Researcher: The target is an antibiotic biosynthesis monooxygenase from Actinomycetota, and the binder is an 89-residue minibinder.

The target sequence is: MVPVVNLQLRKHNKSTSKRKGVVMILEIASVEIQSDKHAEFEVAIKRAVDTILVKAKGFISFELQHGIEKADRITLLIRWETLDDHMVAFRQSDQYTKWREIIEPYFASTPQVDHWNQIFTA

The starting binder is: ESEVERVLRELDAVSGEQAVRAGLLRRSIEVAVKRDREAEGEADAERIRRDFRDAVEFQRDGLGGNPEAFDRLVEANPALLAFLRRVFQ

Where does it sit?

Modeller: Its second and third helices and the following loop cover a helical stretch of the target, around Met87 and Gln92, and a strand containing Val113. All structures and effects here come from computed predictions of the interface, not measurements.

Researcher: Mutations are numbered on the binder, and each trial is compared with the working design, the best so far. What is the expected affinity change for Phe58→Tyr?

Modeller: A predicted decrease. Both rings, on helix 3, lie against the target's Met87, Arg91 and Val113, so the contacts don't explain it. The added hydroxyl may suit this largely nonpolar patch poorly.

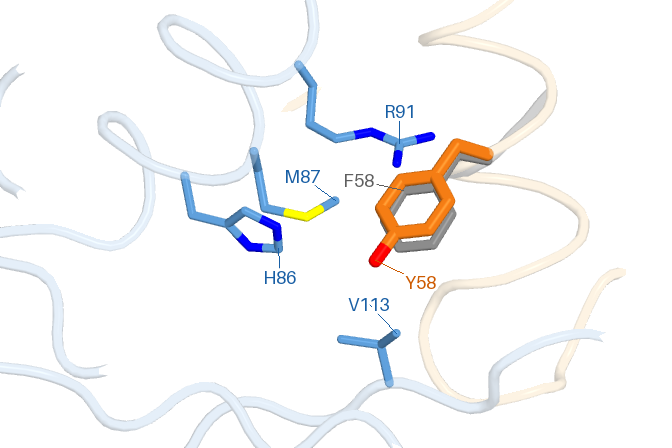
Phe58→Tyr beside target Met87, Arg91 and Val113, with the old side chain gray, the new one orange and target residues blue. These views use one predicted model apiece and draw its polar contacts as dashes; the discussion ignores those that don't recur across predictions.

Researcher: Would Arg27→His mature affinity?

Modeller: No, it sharply erodes predicted affinity. Arg27, on helix 2, rests against the target's Asp84 and Val88 and forms a salt bridge with Asp84. Histidine is shorter and mostly neutral, and the variant has no reliable placement.

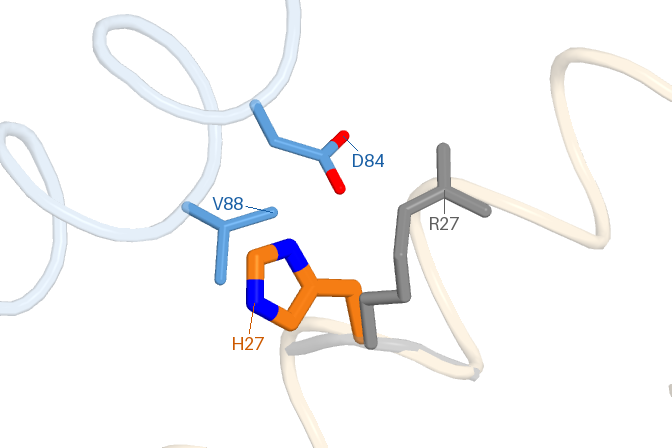
Arg27→His laid onto the earlier pose, with target Asp84 and Val88.

Researcher: Does Arg27→Asn leave binding unchanged?

Modeller: No, modelled binding goes down. Asparagine still touches the target's Val88 and hydrogen-bonds to Asp84, but a neutral amide probably cannot replace the charge pair.

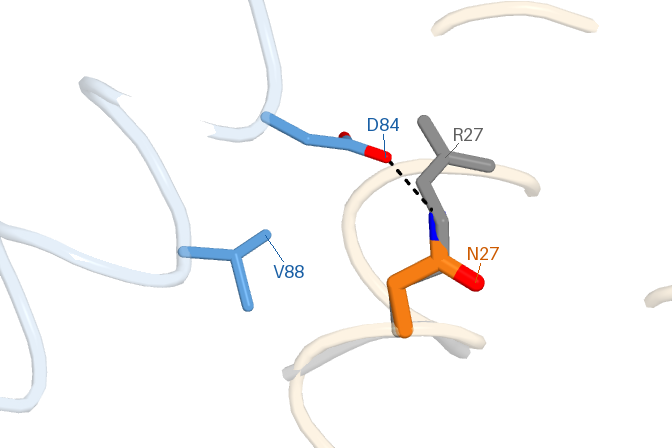
Arg27→Asn with target Asp84 and Val88.

Researcher: What happens to affinity with Leu24→Ala?

Modeller: Predicted affinity falls steeply, and the binder's position becomes uncertain. Leu24, on helix 2, nestles against the target's Leu83 and Met87. A methyl group is probably too small to cover that hydrophobic surface.

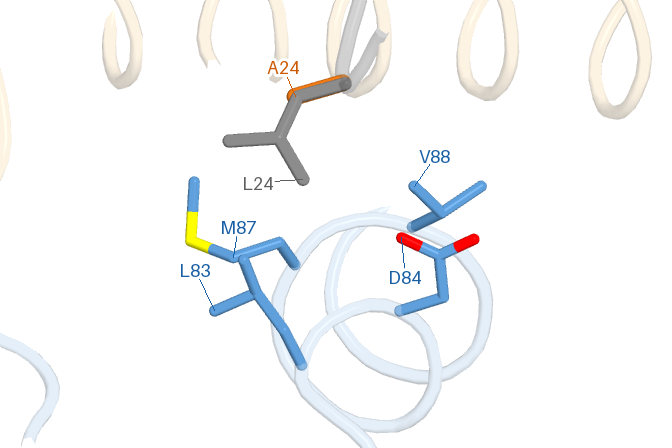
Leu24→Ala laid onto the earlier pose, with target Leu83, Met87 and Val88.

Researcher: What change is expected from Phe52→His?

Modeller: A large predicted decrease, with no dependable pose. Phe52 only grazes the target's Gln92, so its contacts explain little. It may instead support helix 3 within the binder's fold.

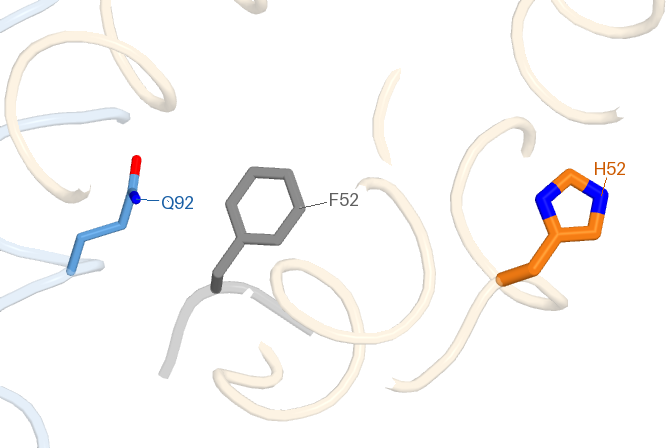
Phe52→His laid onto the earlier pose, with target Gln92.

Researcher: Is Arg27→Gln an affinity-maturing mutation?

Modeller: No, predicted affinity erodes badly and no convincing complex emerges. Glutamine also lacks the charge to pair with the target's Asp84, though why it fares worse than asparagine is unclear.

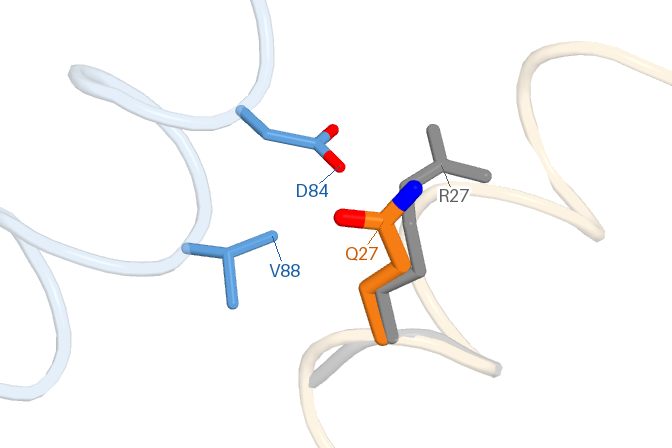
Arg27→Gln laid onto the earlier pose, with target Asp84 and Val88.

Researcher: Does Ala43→Glu + Gly65→Ile leave binding as it is?

Modeller: No, predicted binding goes up, and this becomes the working design. Position 43, on helix 3, has no lasting target contact either way, and loop position 65 loses a faint touch on the target's Gln112. The binder shifts, and its Gly64 gains a backbone hydrogen bond to the target's Asp114. Meanwhile the binder's Ala55 leaves the target's Gln92, and Ser28 keeps only its backbone bond to that residue. The benefit looks indirect, and neither mutation can be credited alone.

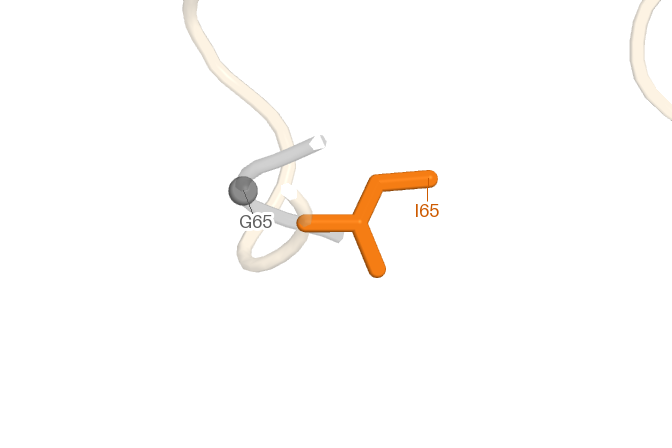
Gly65→Ile with the old binder laid onto the new pose and no target residue near enough to draw.

Researcher: How does affinity respond to Ser28→Lys?

Modeller: It falls sharply in the prediction, leaving no trustworthy pose. Ser28, on helix 2, is close enough for its backbone to hydrogen-bond to the target's Gln92, so a long, charged side chain may not fit.

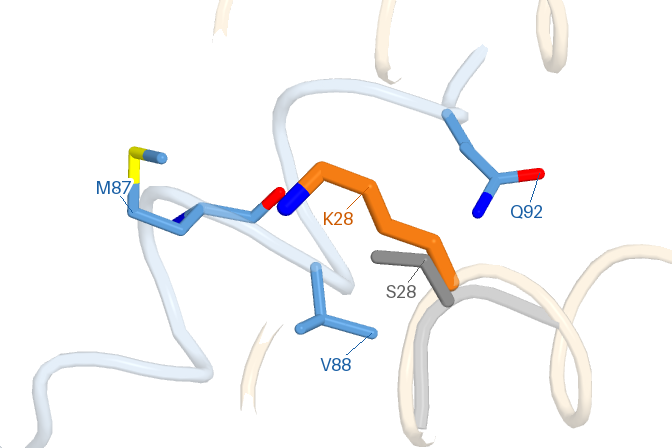
Ser28→Lys laid onto the earlier pose, with target Met87, Val88 and Gln92.

Researcher: What is expected of Glu3→Leu + Ser28→Arg?

Modeller: A large drop in predicted affinity, again without a settled placement. Glu3, on helix 1, has no stable target contact. Crowding near the target's Gln92 would match the lysine result, but this trial doesn't isolate arginine.

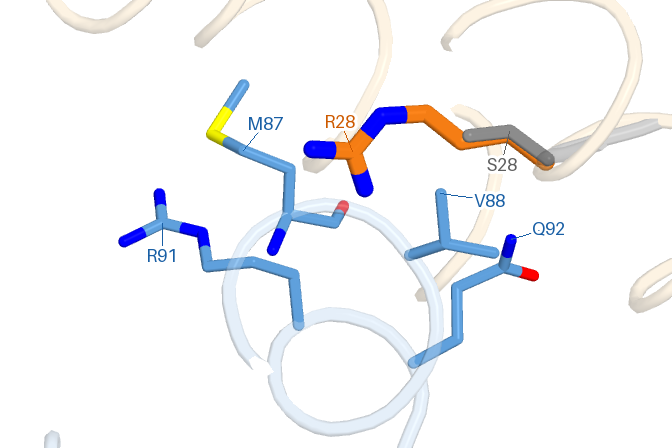
Ser28→Arg laid onto the earlier pose, with target Met87, Val88, Arg91 and Gln92.

Researcher: Would Ser28→Ala + Arg86→Ser mature affinity?

Modeller: No, it erodes computed affinity. Alanine keeps the backbone bond to the target's Gln92, and position 86, on helix 5, stays out of contact. The pose shifts, returning the binder's Ala55 to Gln92. These contacts don't account for the loss, and either mutation could be responsible.

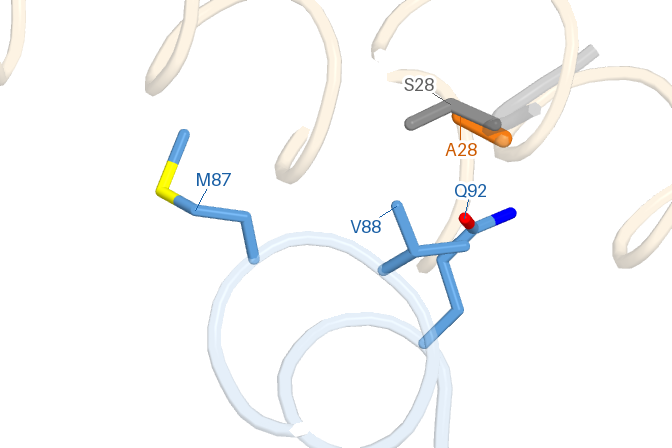
Ser28→Ala with target Met87, Val88 and Gln92.

Researcher: Is binding unchanged by Asp36→Ala + Phe88→Asp?

Modeller: Yes, predicted binding is about the same, although the pose moves. Neither position, on helices 2 and 5, steadily touches the target before or after. The pair is not carried forward.

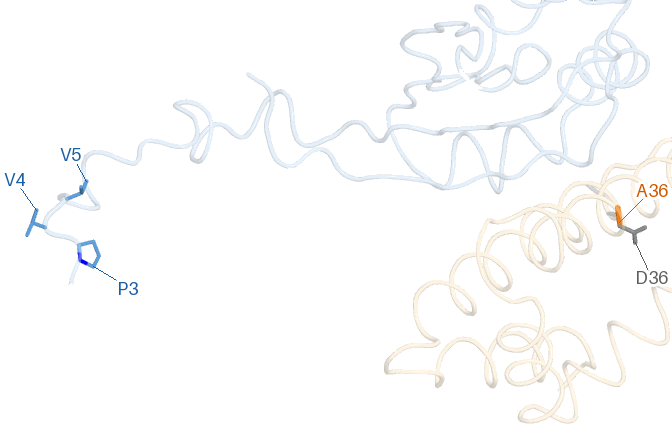
Asp36→Ala with target Pro3, Val4 and Val5.

Researcher: What happens when Asp51→Gln is introduced?

Modeller: Predicted affinity rises, and the mutation joins the working design. Asp51, on helix 3, sits near the target's Asp94, negative against negative. Glutamine hydrogen-bonds to Asp94 and Thr97 and leans on Gln92, while a shift brings the binder's Ala55 against the target's Arg91. Exchanging repulsion for hydrogen bonds plausibly explains the gain.

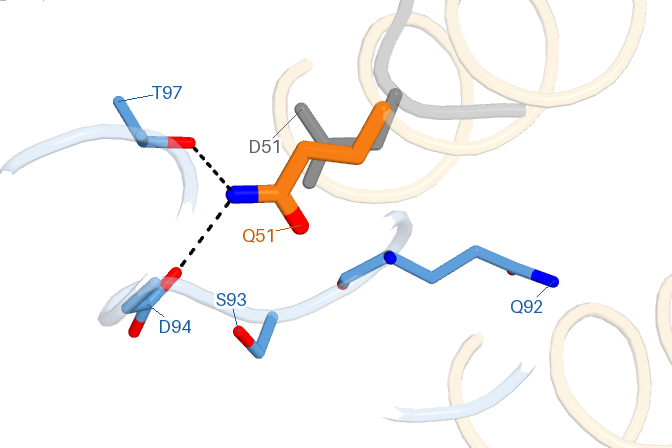
Asp51→Gln with target Gln92, Asp94 and Thr97.

Researcher: What affinity change is expected for Phe58→Lys?

Modeller: A large predicted decrease. Lysine still meets the target's Arg91 but gives up Met87 and Val113, and puts positive charge near Arg100. Lost hydrophobic contact and repulsion probably both matter. The binder's Gly64 also loses its bond to Asp114.

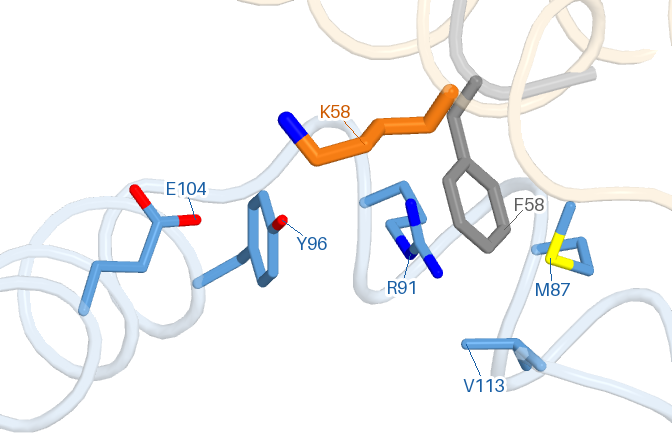
Phe58→Lys with target Met87, Arg91 and Val113.

Researcher: Does Arg35→Ala + Leu63→Tyr count as affinity maturation?

Modeller: No, modelled affinity erodes. Alanine gives up Arg35's hydrogen bond from helix 2 to the backbone of the target's Gln92. In the loop, tyrosine keeps leucine's contact with the target's Met87 and adds His115. The binder's Ser28 and Ala55 regain contacts with Gln92, and its Arg47 settles against Asp94, but the bonds from Gln51 to Thr97 and Gly64 to Asp114 disappear. The two mutations' effects can't be separated.

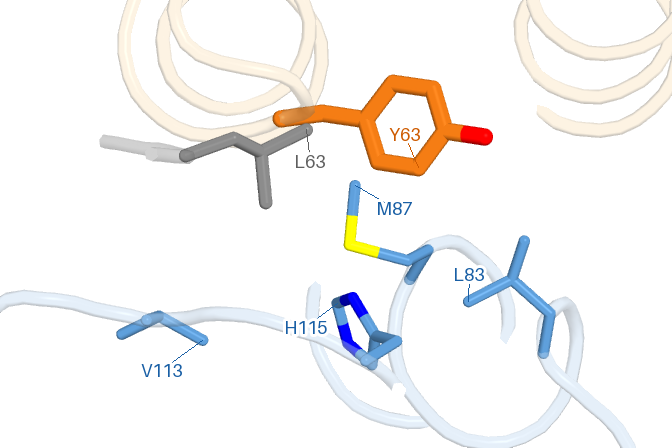
Leu63→Tyr with target Leu83, Met87, Val113 and His115.

Researcher: Does Gly62→His leave binding unchanged?

Modeller: Yes, essentially unchanged in the prediction, so the working design stays. Gly62, ending helix 3, only brushes the target's Pro111 and Val113. Histidine contacts Thr110 and bonds to Pro111's backbone, and its own backbone pairs with that of Val113. Losing the bond from the binder's Gly64 to Asp114 may offset those gains.

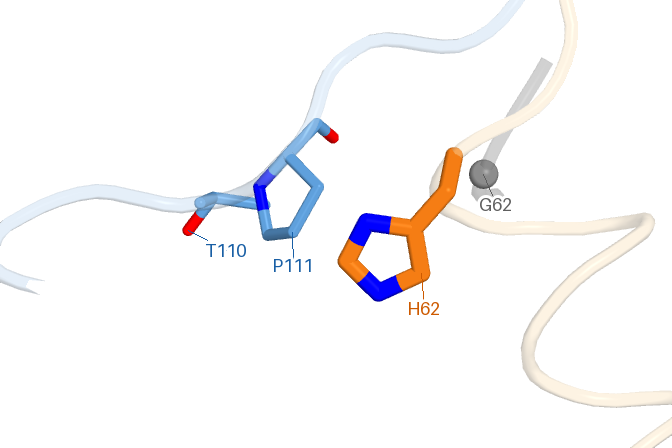
Gly62→His with target Thr110 and Pro111.

Researcher: What does Gln59→Trp do to affinity?

Modeller: Predicted affinity falls. Tryptophan, on helix 3, presses on the target's Met87, which glutamine now scarcely reaches. However, the binder's Ala55 leaves Arg91 and its Gly64 no longer bonds to Asp114, suggesting that the bulk disturbs neighbouring contacts.

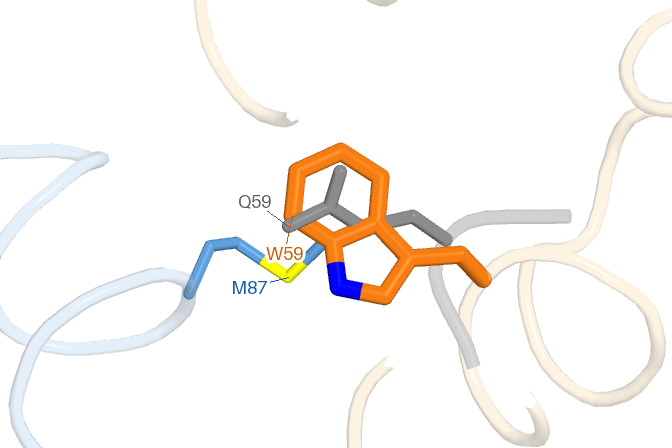
Gln59→Trp with target Met87.

Researcher: What change is expected for Phe58→Trp?

Modeller: A decrease in predicted affinity. The larger ring retains the target's Met87, Arg91 and Val113, but the binder's Gly64 loses its bond to Asp114. Taken with tyrosine and lysine, this suggests the spot prefers a wholly nonpolar ring of phenylalanine's size.

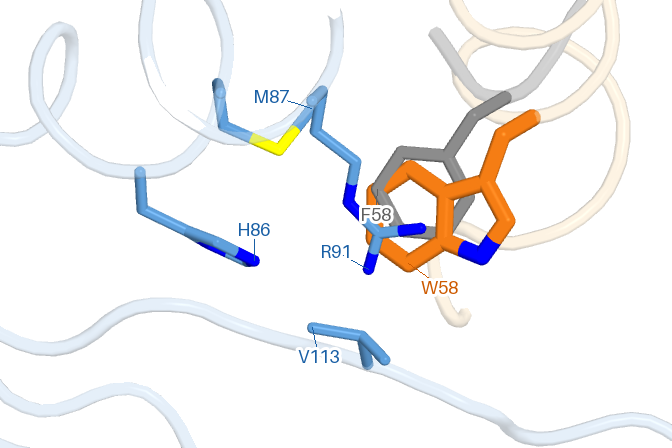
Phe58→Trp with target Met87, Arg91 and Val113.

Researcher: Would Arg27→Val + Gln51→Met mature affinity?

Modeller: No, predicted affinity erodes severely, and the binder cannot be placed reliably. Valine cannot form the salt bridge to the target's Asp84, and methionine lacks the amide that bonds to Asp94 and Thr97. Earlier trials make position 27 a likely contributor, but methionine's share is unknown.

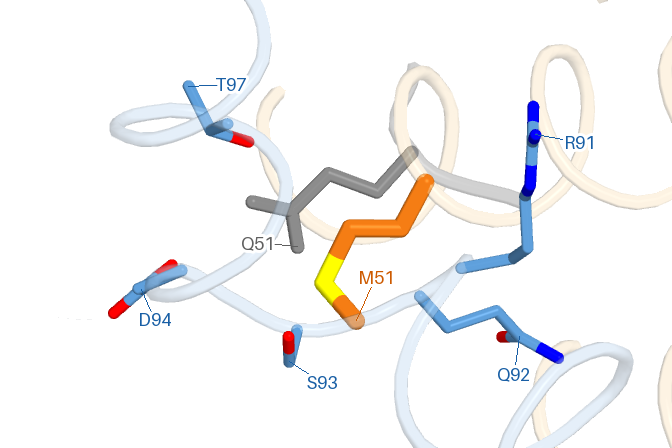
Gln51→Met laid onto the earlier pose, with target Gln92, Asp94 and Thr97.

Researcher: Which design comes out best overall?

Modeller: The one carrying Ala43→Glu + Asp51→Gln + Gly65→Ile. It has a confidently modelled interface and is predicted to bind far better than the start.

Its sequence is: ESEVERVLRELDAVSGEQAVRAGLLRRSIEVAVKRDREAEGEEDAERIRRQFRDAVEFQRDGLGINPEAFDRLVEANPALLAFLRRVFQ

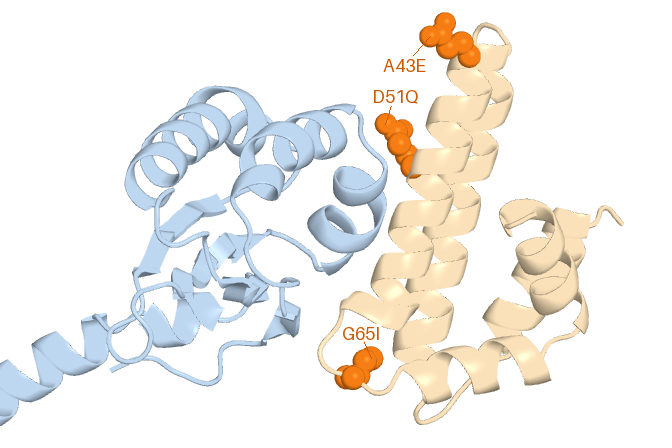
The final complex, with the target pale blue, the binder pale orange and side chains that differ from the start as orange spheres.

Researcher: What does this target want from a binder?

Modeller: The predictions favor a hydrophobic centre around the target's Met87, with the binder's Leu24 also covering Leu83, Phe58 reaching Arg91 and Val113, and Leu63 alongside. Around it they favor Arg27 paired with the target's Asp84, a small residue such as serine at 28 beside Gln92, and neutral, hydrogen-bonding Gln51 facing Asp94 and Thr97. The best design also keeps salt bridges from its Arg47 to Asp94 and Asp54 to Arg100, and backbone bonds from its Gly64 to Val113 and Asp114, though none is tested directly.

They disfavor negative charge at binder position 51, loss of positive charge at 27, alanine at 24, long side chains at 28, tryptophan at 59, and extra bulk or charge at 58. Phe52 appears worth keeping despite its minimal contact, and added contacts tend not to help when existing ones are lost in exchange.